Student: The target is a type II toxin-antitoxin system HicA family toxin from an unclassified Mesorhizobium.

Target sequence: MKAAHRQTLDKIFANPVSASIKWRDVETLLVALGARVSEGRGSRVRFTLNGITLRVHRPHPSPDTKAYVVREIRTFLIDSGVEL

Starting antibody Fv: VH: EVQLVESGGGLVQPGGSLRLSCAASGFTLDSIFMHWVRQAPGKGLEWVASILAKYSFASYADSVKGRFTISADTSKNTAYLQMNSLRAEDTAVYYCARIGRRRGGRRRGNKGLDYWGQGTLVTVSS VL: DIQMTQSPSSLSASVGDRVTITCRASQSIGNSLAWYQQKPGKAPKLLIYSASSLQSGVPSRFSGSRSGTDFTLTISSLQPEDFATYYCQQTKRRTPMTFGQGTKVEIK

Predicted structure:
Amino acid sequence: MKAAHRQTLDKIFANPVSASIKWRDVETLLVALGARVSEGRGSRVRFTLNGITLRVHRPHPSPDTKAYVVREIRTFLIDSGVEL
Amino acid sequence: EVQLVESGGGLVQPGGSLRLSCAASGFTLDSIFMHWVRQAPGKGLEWVASILAKYSFASYADSVKGRFTISADTSKNTAYLQMNSLRAEDTAVYYCARIGRRRGGRRRGNKGLDYWGQGTLVTVSS
Amino acid sequence: DIQMTQSPSSLSASVGDRVTITCRASQSIGNSLAWYQQKPGKAPKLLIYSASSLQSGVPSRFSGSRSGTDFTLTISSLQPEDFATYYCQQTKRRTPMTFGQGTKVEIK
């Protein structure tokens, strides 16, 4: 795993929830882990990995990932069964 | 080769406490989930608790919340189940288990529990 | 929570018989289903994952299939070592993990 992806994973699981996680880094990480990306209406995006689906909105105008989205990403990663 | 060895089972009175250990070998207990699954005599399998040691991320079955604590010591490559306020219905063989993953692949999903320990018996009786 | 309903609870069969065990999920889980074999005094052994993928070292007489939320474990020709209890488990949600109640396959 690339060091940048490891740093993003560590931020996702940090307590308290980090406010500074760039969405681009999250999206790059999920794709690197093998998630399939599907575009929805507007800012909606769907990730599918090992039969598990994450549906979120890309942040706008801020590049930062909101805390509740970080928690959803945690659940997605956990349920997908990928190595963390 | 992957191995999981449970220990710490025994006979205890209701209201008592026990601490179970799950010593892991053949892999590093840090970046994967470890699970406790129990089986009462003559009954089916019941999930108890899980932990991701790297981030101390733990979850529990409703039947044990507030009484059991799962933990891990990565320096000893060992997971633990601290069981307090034990009841007769906690009598079971306790297994530790982990989900297998494909060699070299991070993208393989939840394959099911392909590594189990031998189990340790906990008997809660007067 | 995803509940797994397994049937039958027990069955009697002879060596050479075709055996079928069914597991139904309370909601859609796609192919996220595992089957286990357990012999007395032993830990469960993974047989099938992802509904139909055979675990390494498991004989080809074991197979799994899905139709919607119904899942089937089939043993094409029962062998003496196959008398055991079989469990299904949904693998869509890690927490809670949920298992079927088990099916005991006994000698007739």

Tutor: All structures and binding effects here are computed, and none is measured.

Student: Numbering each chain sequentially, what does heavy L52V/F57S do?

Tutor: In CDR-H2, Leu52 rests against target Leu84, and Phe57 against target Ile78. The pair is predicted to impair binding. No reliable pose emerges, perhaps because both smaller side chains give up hydrophobic contact. The starting design remains the template.

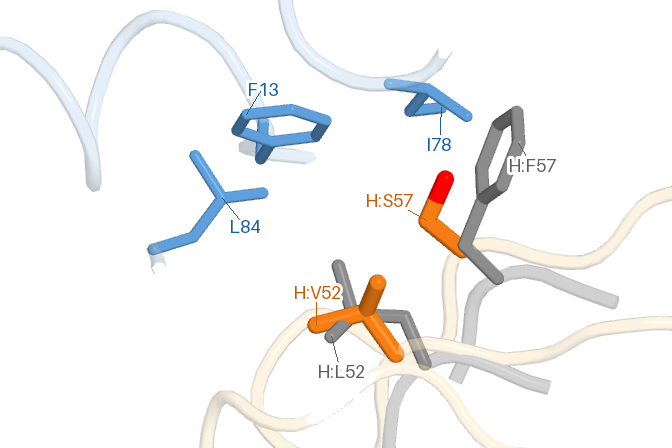
Heavy L52V/F57S near target Phe13, Ile78 and Leu84, with old side chains gray, new ones orange and target residues blue. Only one of the repeated predictions is pictured each time, with dashes for its possible hydrogen bonds; the discussion ignores those that don't recur across predictions.

Student: What about heavy L52V/Y55D?

Tutor: Leu52 contacts target Leu84, while Tyr55 hydrogen-bonds to target Asp10 and lies against it and Phe13. The predicted loss is large, and the pose is uncertain. Aspartate would remove the ring and bring negative charge toward Asp10, though L52V may contribute.

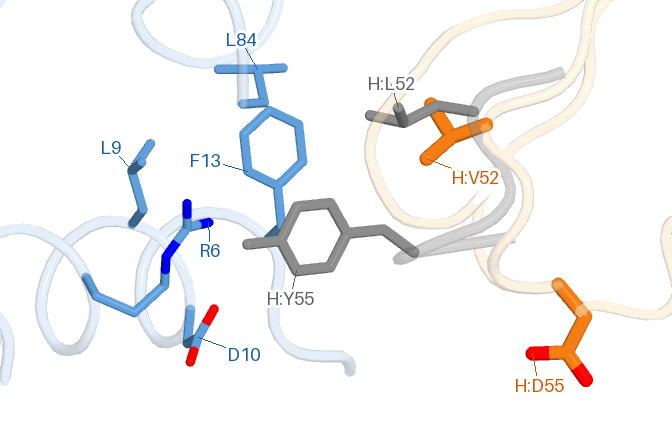
Heavy L52V/Y55D overlaid on the template's pose, near target Arg6, Asp10, Phe13 and Leu84.

Student: And heavy F57H/R108Y?

Tutor: Phe57 contacts target Ile78, and Arg108 in CDR-H3 grazes target Asn50, Ser80 and Gly81. Predicted binding is about unchanged, so the template stays. His57 meets both Phe13 and Ile78, and Tyr108 only brushes Asn50. Histidine's flat ring seems an adequate substitute.

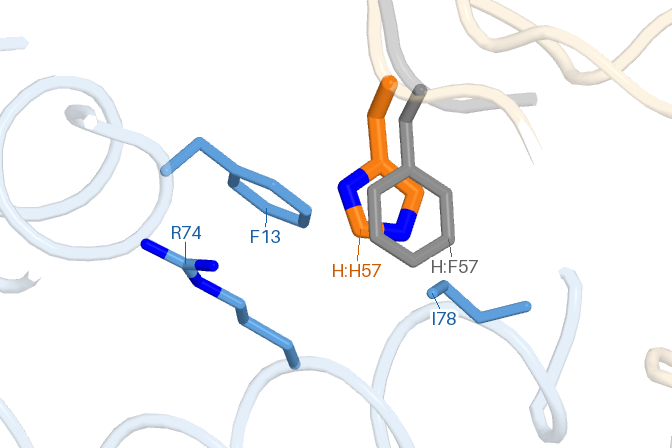
Heavy F57H beside target Phe13, Arg74 and Ile78.

Student: How does heavy F57Y/R108I compare?

Tutor: It replaces the same ring on target Ile78 and the same loosely engaged arginine. This candidate is a better predicted binder and becomes the template. Tyr57 spans target Phe13 and Ile78, while Ile108 makes no lasting contact. A large ring plausibly suits that hydrophobic patch, but neither mutation is tested alone.

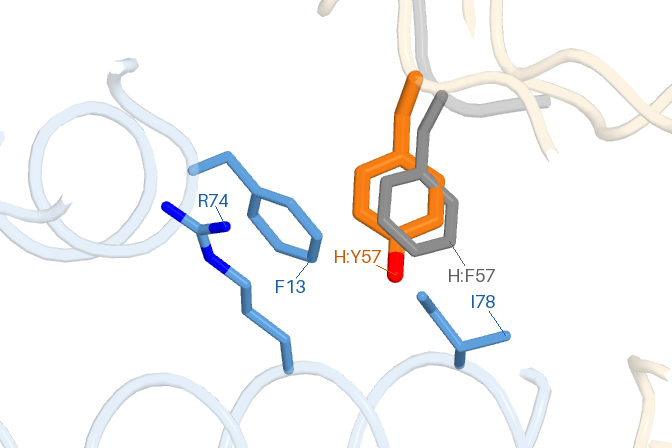
Heavy F57Y beside target Phe13, Arg74 and Ile78.

Student: What happens with heavy F33V/Y55K?

Tutor: Phe33 in CDR-H1 leans on target Ile78. In this template, Tyr55 hydrogen-bonds to target Arg6 as well as Asp10, and covers Asp10 and Phe13. The mutations are predicted to impair binding severely, and no dependable pose appears. Lysine could in principle pair with Asp10, but losing both rings probably costs more.

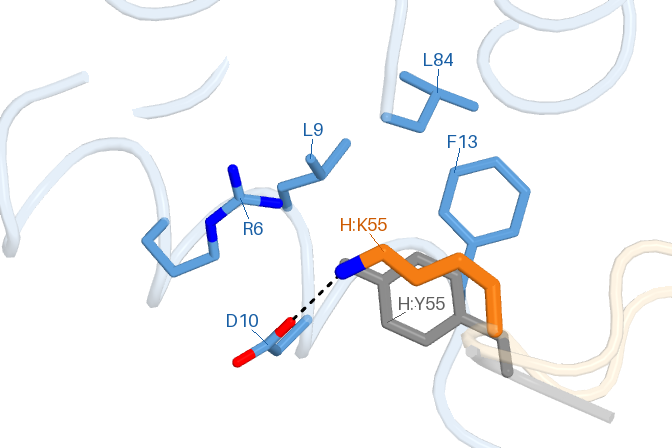
Heavy Y55K near target Arg6, Leu9, Asp10 and Phe13.

Student: What of heavy R107S with light S32W?

Tutor: Heavy Arg107 just brushes target Asn50, and light Ser32 in CDR-L1 has no stable contact. There is no clear predicted gain or loss, and neither is kept. Ser107 meets target Val82, while Trp32 lies against Asn50 and Gly51 and hydrogen-bonds to the Gly51 backbone. Heavy Leu52 loses target Leu84, which may offset those additions.

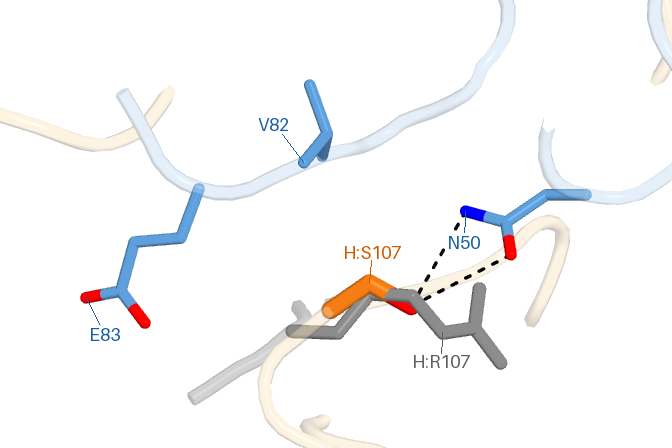
Heavy R107S near target Asn50, Val82 and Glu83.

Student: And heavy Y55R with light R94N?

Tutor: Heavy Tyr55 engages target Arg6, Asp10 and Phe13. Light Arg94 in CDR-L3 rests on target Ile78, hydrogen-bonds to its backbone, and uses its own backbone to bond to Asp79. The result is a poorer predicted binder. Yet Asn94 keeps those interactions, and Arg55 forms a salt bridge with Asp10, contacts Leu9, Phe13 and Leu84, and bonds to the Leu84 backbone. The contacts don't readily explain the loss, though the ring and its Arg6 bond are gone.

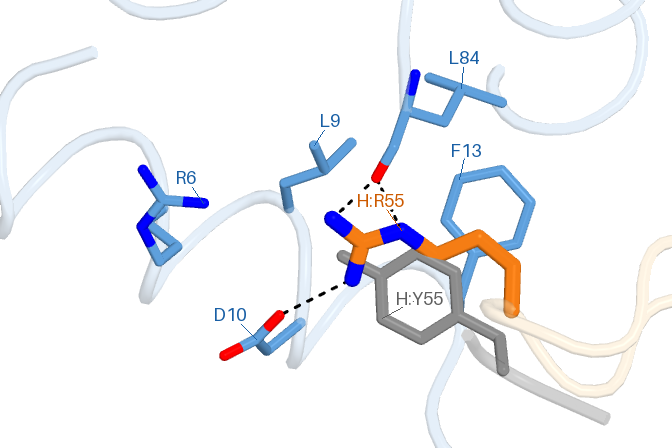
Heavy Y55R among target Arg6, Leu9, Asp10, Phe13 and Leu84.

Student: How does heavy S31Y/Y55F fare?

Tutor: Ser31 in CDR-H1 hydrogen-bonds to target Glu83, and Tyr55 to target Arg6 and Asp10. This gives a predicted loss. Phe55 still covers Asp10 and Phe13 but lacks the hydroxyl for hydrogen bonding. Tyr31 gives up Glu83, bonds to Asp10 and contacts Arg6, Leu9 and Leu84, while heavy Leu52 switches from Leu84 to Phe13. The missing hydroxyl may matter, but so may this rearrangement.

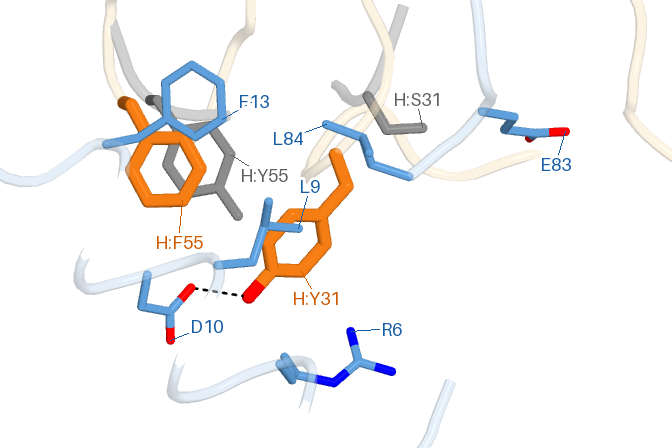
Heavy S31Y/Y55F near target Arg6, Asp10, Phe13, Glu83 and Leu84.

Student: What does heavy Y57N/G109S do?

Tutor: Tyr57 spans target Phe13 and Ile78, and Gly109 in CDR-H3 skims target Asn50 and Ser80. This is a much poorer predicted binder. Asn57 only grazes Phe13, Arg74 and Ile78, and Ser109 holds no contact. A short polar side chain probably covers the hydrophobic patch badly.

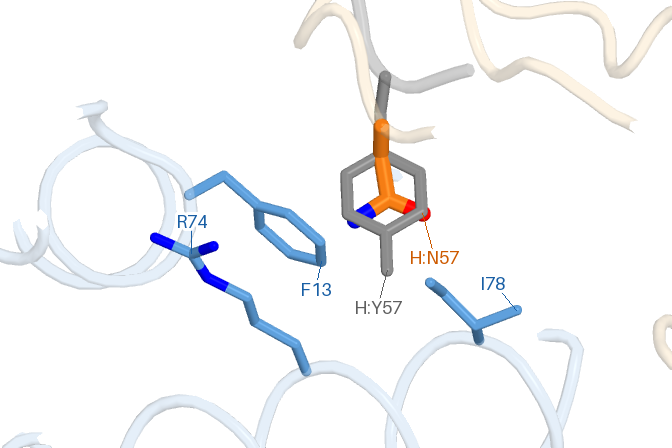
Heavy Y57N beside target Phe13, Arg74 and Ile78.

Student: And heavy Y55G/R107A?

Tutor: Tyr55 engages target Arg6, Asp10 and Phe13, whereas Arg107 hardly reaches target Asn50. A large predicted loss follows, with no trustworthy pose. Glycine offers neither ring nor hydroxyl, making it the likelier cause.

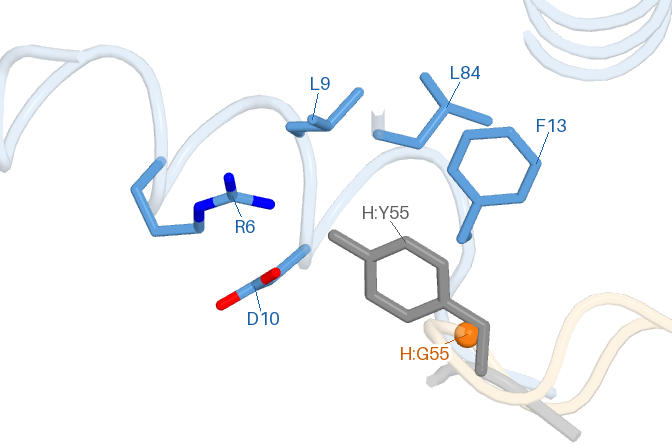
Heavy Y55G overlaid on the template's pose, near target Arg6, Asp10 and Phe13.

Student: What about heavy Y55D/G109N?

Tutor: These replace that same tyrosine and the glycine skimming target Asn50 and Ser80. They are predicted to impair binding sharply, and the pose is unresolved. Both Y55D candidates behave alike with different partners, which suggests that aspartate is ill suited beside target Asp10 and Phe13.

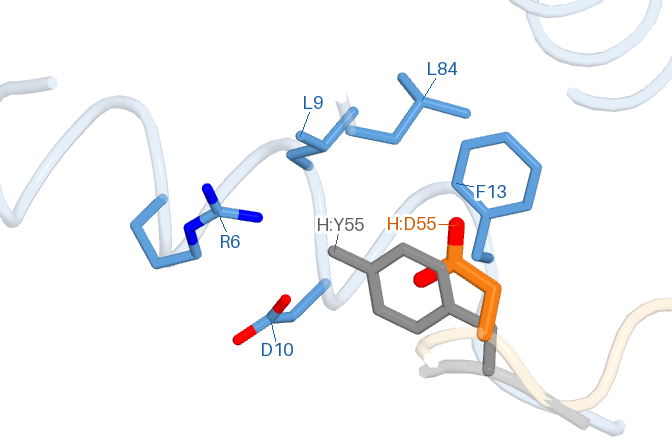
Heavy Y55D overlaid on the template's pose, near target Arg6, Asp10 and Phe13.

Student: How about heavy Y57N/R107L?

Tutor: Tyr57 covers target Phe13 and Ile78, and Arg107 grazes target Asn50. It is a predicted loss. Asn57 keeps Phe13 but not Ile78, Leu107 brushes Asn50 and Gly81, and heavy Leu52 loses target Leu84. The drop is smaller than with Y57N/G109S, so the accompanying mutation seems to matter too.

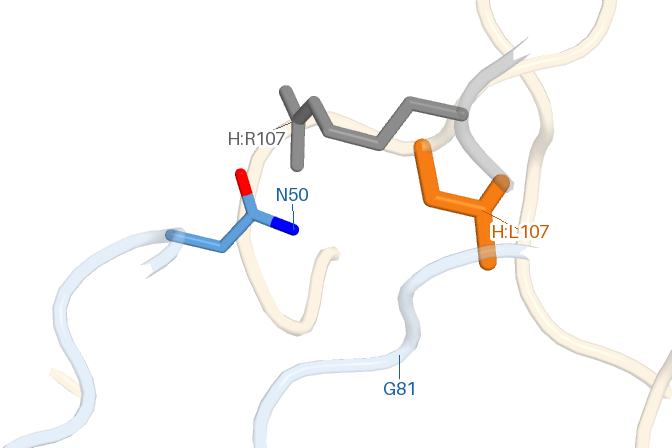
Heavy R107L near target Asn50 and Gly81.

Student: And heavy K54S/Y57I?

Tutor: Lys54 in CDR-H2 sits near target Arg6, both positively charged, and Tyr57 lies on target Phe13 and Ile78. The candidate is a poorer predicted binder. Ser54 removes the charge pairing and just reaches target Leu84, while Ile57 still meets Phe13 and Ile78. The contacts leave this unexplained, though a branched side chain may fit less well than a ring.

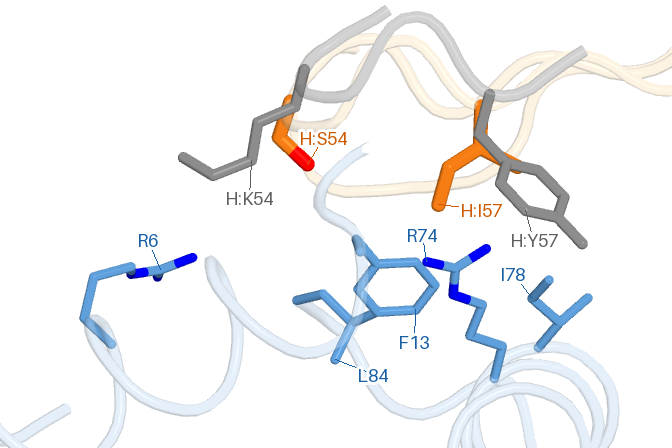
Heavy K54S/Y57I near target Arg6, Phe13, Ile78 and Leu84.

Student: What comes of heavy G109I with light R94L?

Tutor: Heavy Gly109 skims target Asn50 and Ser80, and light Arg94 contacts target Ile78 and hydrogen-bonds to the Ile78 backbone and Asp79. The pair is predicted to improve binding, giving a new template. Leu94 loses the Ile78 hydrogen bond but keeps the packing and its own backbone bond to Asp79. Ile109 has no persistent contact, but heavy Arg101 now lies against target Gly81 and bonds to its backbone. Leucine may suit hydrophobic Ile78, or Ile109 may reshape CDR-H3.

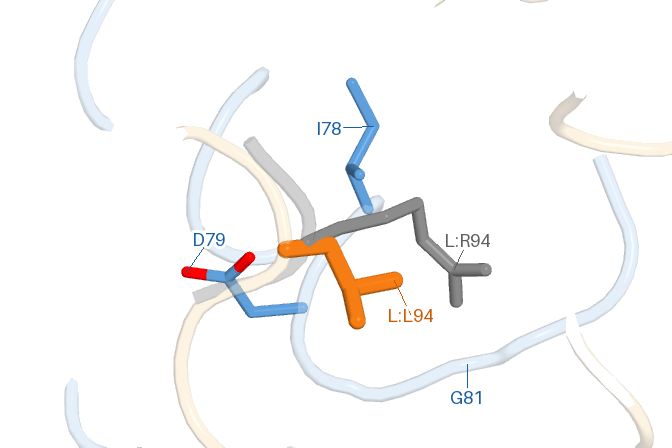
Light R94L beside target Ile78, Asp79 and Gly81.

Student: What about heavy R101N/I108E?

Tutor: Both CDR-H3 residues now contact target Gly81. Arg101 also bonds to its backbone, and the Ile108 backbone bonds to target Asn50. Predicted binding stays about level, so the template stands. Both replacements touch the target only lightly, and the pose shifts. Heavy Tyr55 loses its bond to Arg6, and heavy Asn110 its bond to Asp79. New contacts may compensate: heavy Ser31 with target Leu84, Tyr55 with Leu9, and heavy Ile99 with Gly81.

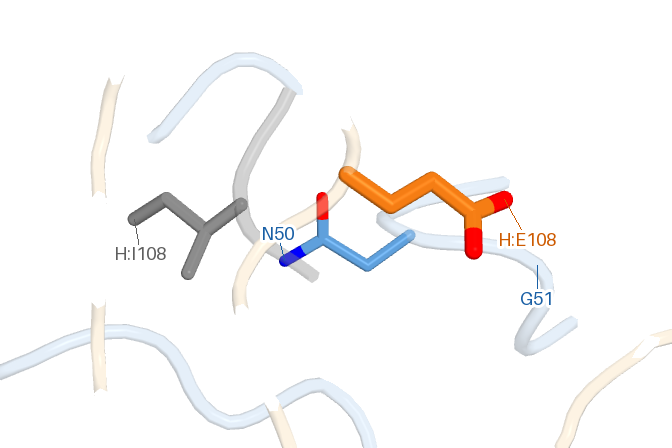
Heavy I108E near target Asn50 and Gly51, with the template overlaid on the new pose.

Student: And light S32F/R93K?

Tutor: Ser32 has no stable contact, and Arg93 in CDR-L3 forms a salt bridge with target Asp79. This yields a predicted gain and becomes the template. Phe32 settles against target Gly51 and Ile52, while Lys93 only grazes Asp79. The new hydrophobic contact may outweigh the salt bridge, although the earlier Trp32 candidate shows that adding a ring here is no guarantee.

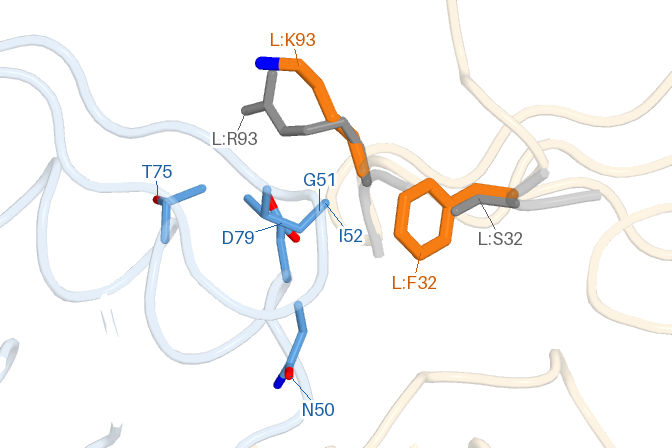
Light S32F/R93K near target Gly51, Ile52 and Asp79.

Student: Which design is best overall?

Tutor: This last template, carrying heavy F57Y/R108I/G109I and light S32F/R93K/R94L. It is a far better predicted binder than the start, with a confidently modelled interface.

Final sequence: VH: EVQLVESGGGLVQPGGSLRLSCAASGFTLDSIFMHWVRQAPGKGLEWVASILAKYSYASYADSVKGRFTISADTSKNTAYLQMNSLRAEDTAVYYCARIGRRRGGRRIINKGLDYWGQGTLVTVSS VL: DIQMTQSPSSLSASVGDRVTITCRASQSIGNFLAWYQQKPGKAPKLLIYSASSLQSGVPSRFSGSRSGTDFTLTISSLQPEDFATYYCQQTKKLTPMTFGQGTKVEIK

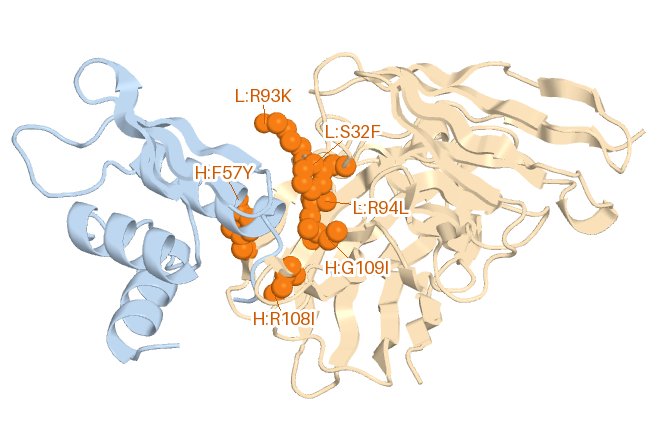
The final complex, with the target pale blue, the binder pale orange and side chains that differ from the start as orange spheres.

Student: So what does this target want from a binder?

Tutor: The predictions favor hydrophobic cover for target Phe13 and Ile78. Heavy Tyr57 spans both and reaches target Arg74, heavy Leu52 meets Phe13, and heavy Phe33 and light Leu94 meet Ile78. At heavy 55 they favor tyrosine, whose ring packs against Phe13 while its hydroxyl can bond to Arg6 and Asp10. Phenylalanine at light 32 extends the interface to target Gly51 and Ile52. The CDR-H3 contacts with target Asn50, Asp79 and Gly81 look more adaptable, and the light 93 salt bridge seems dispensable.

They disfavor replacing heavy Tyr55, especially with aspartate, glycine or lysine, and exchanging the ring at heavy 57 for serine, asparagine or isoleucine. Every candidate pairs its mutations, so these preferences for single positions remain inferences.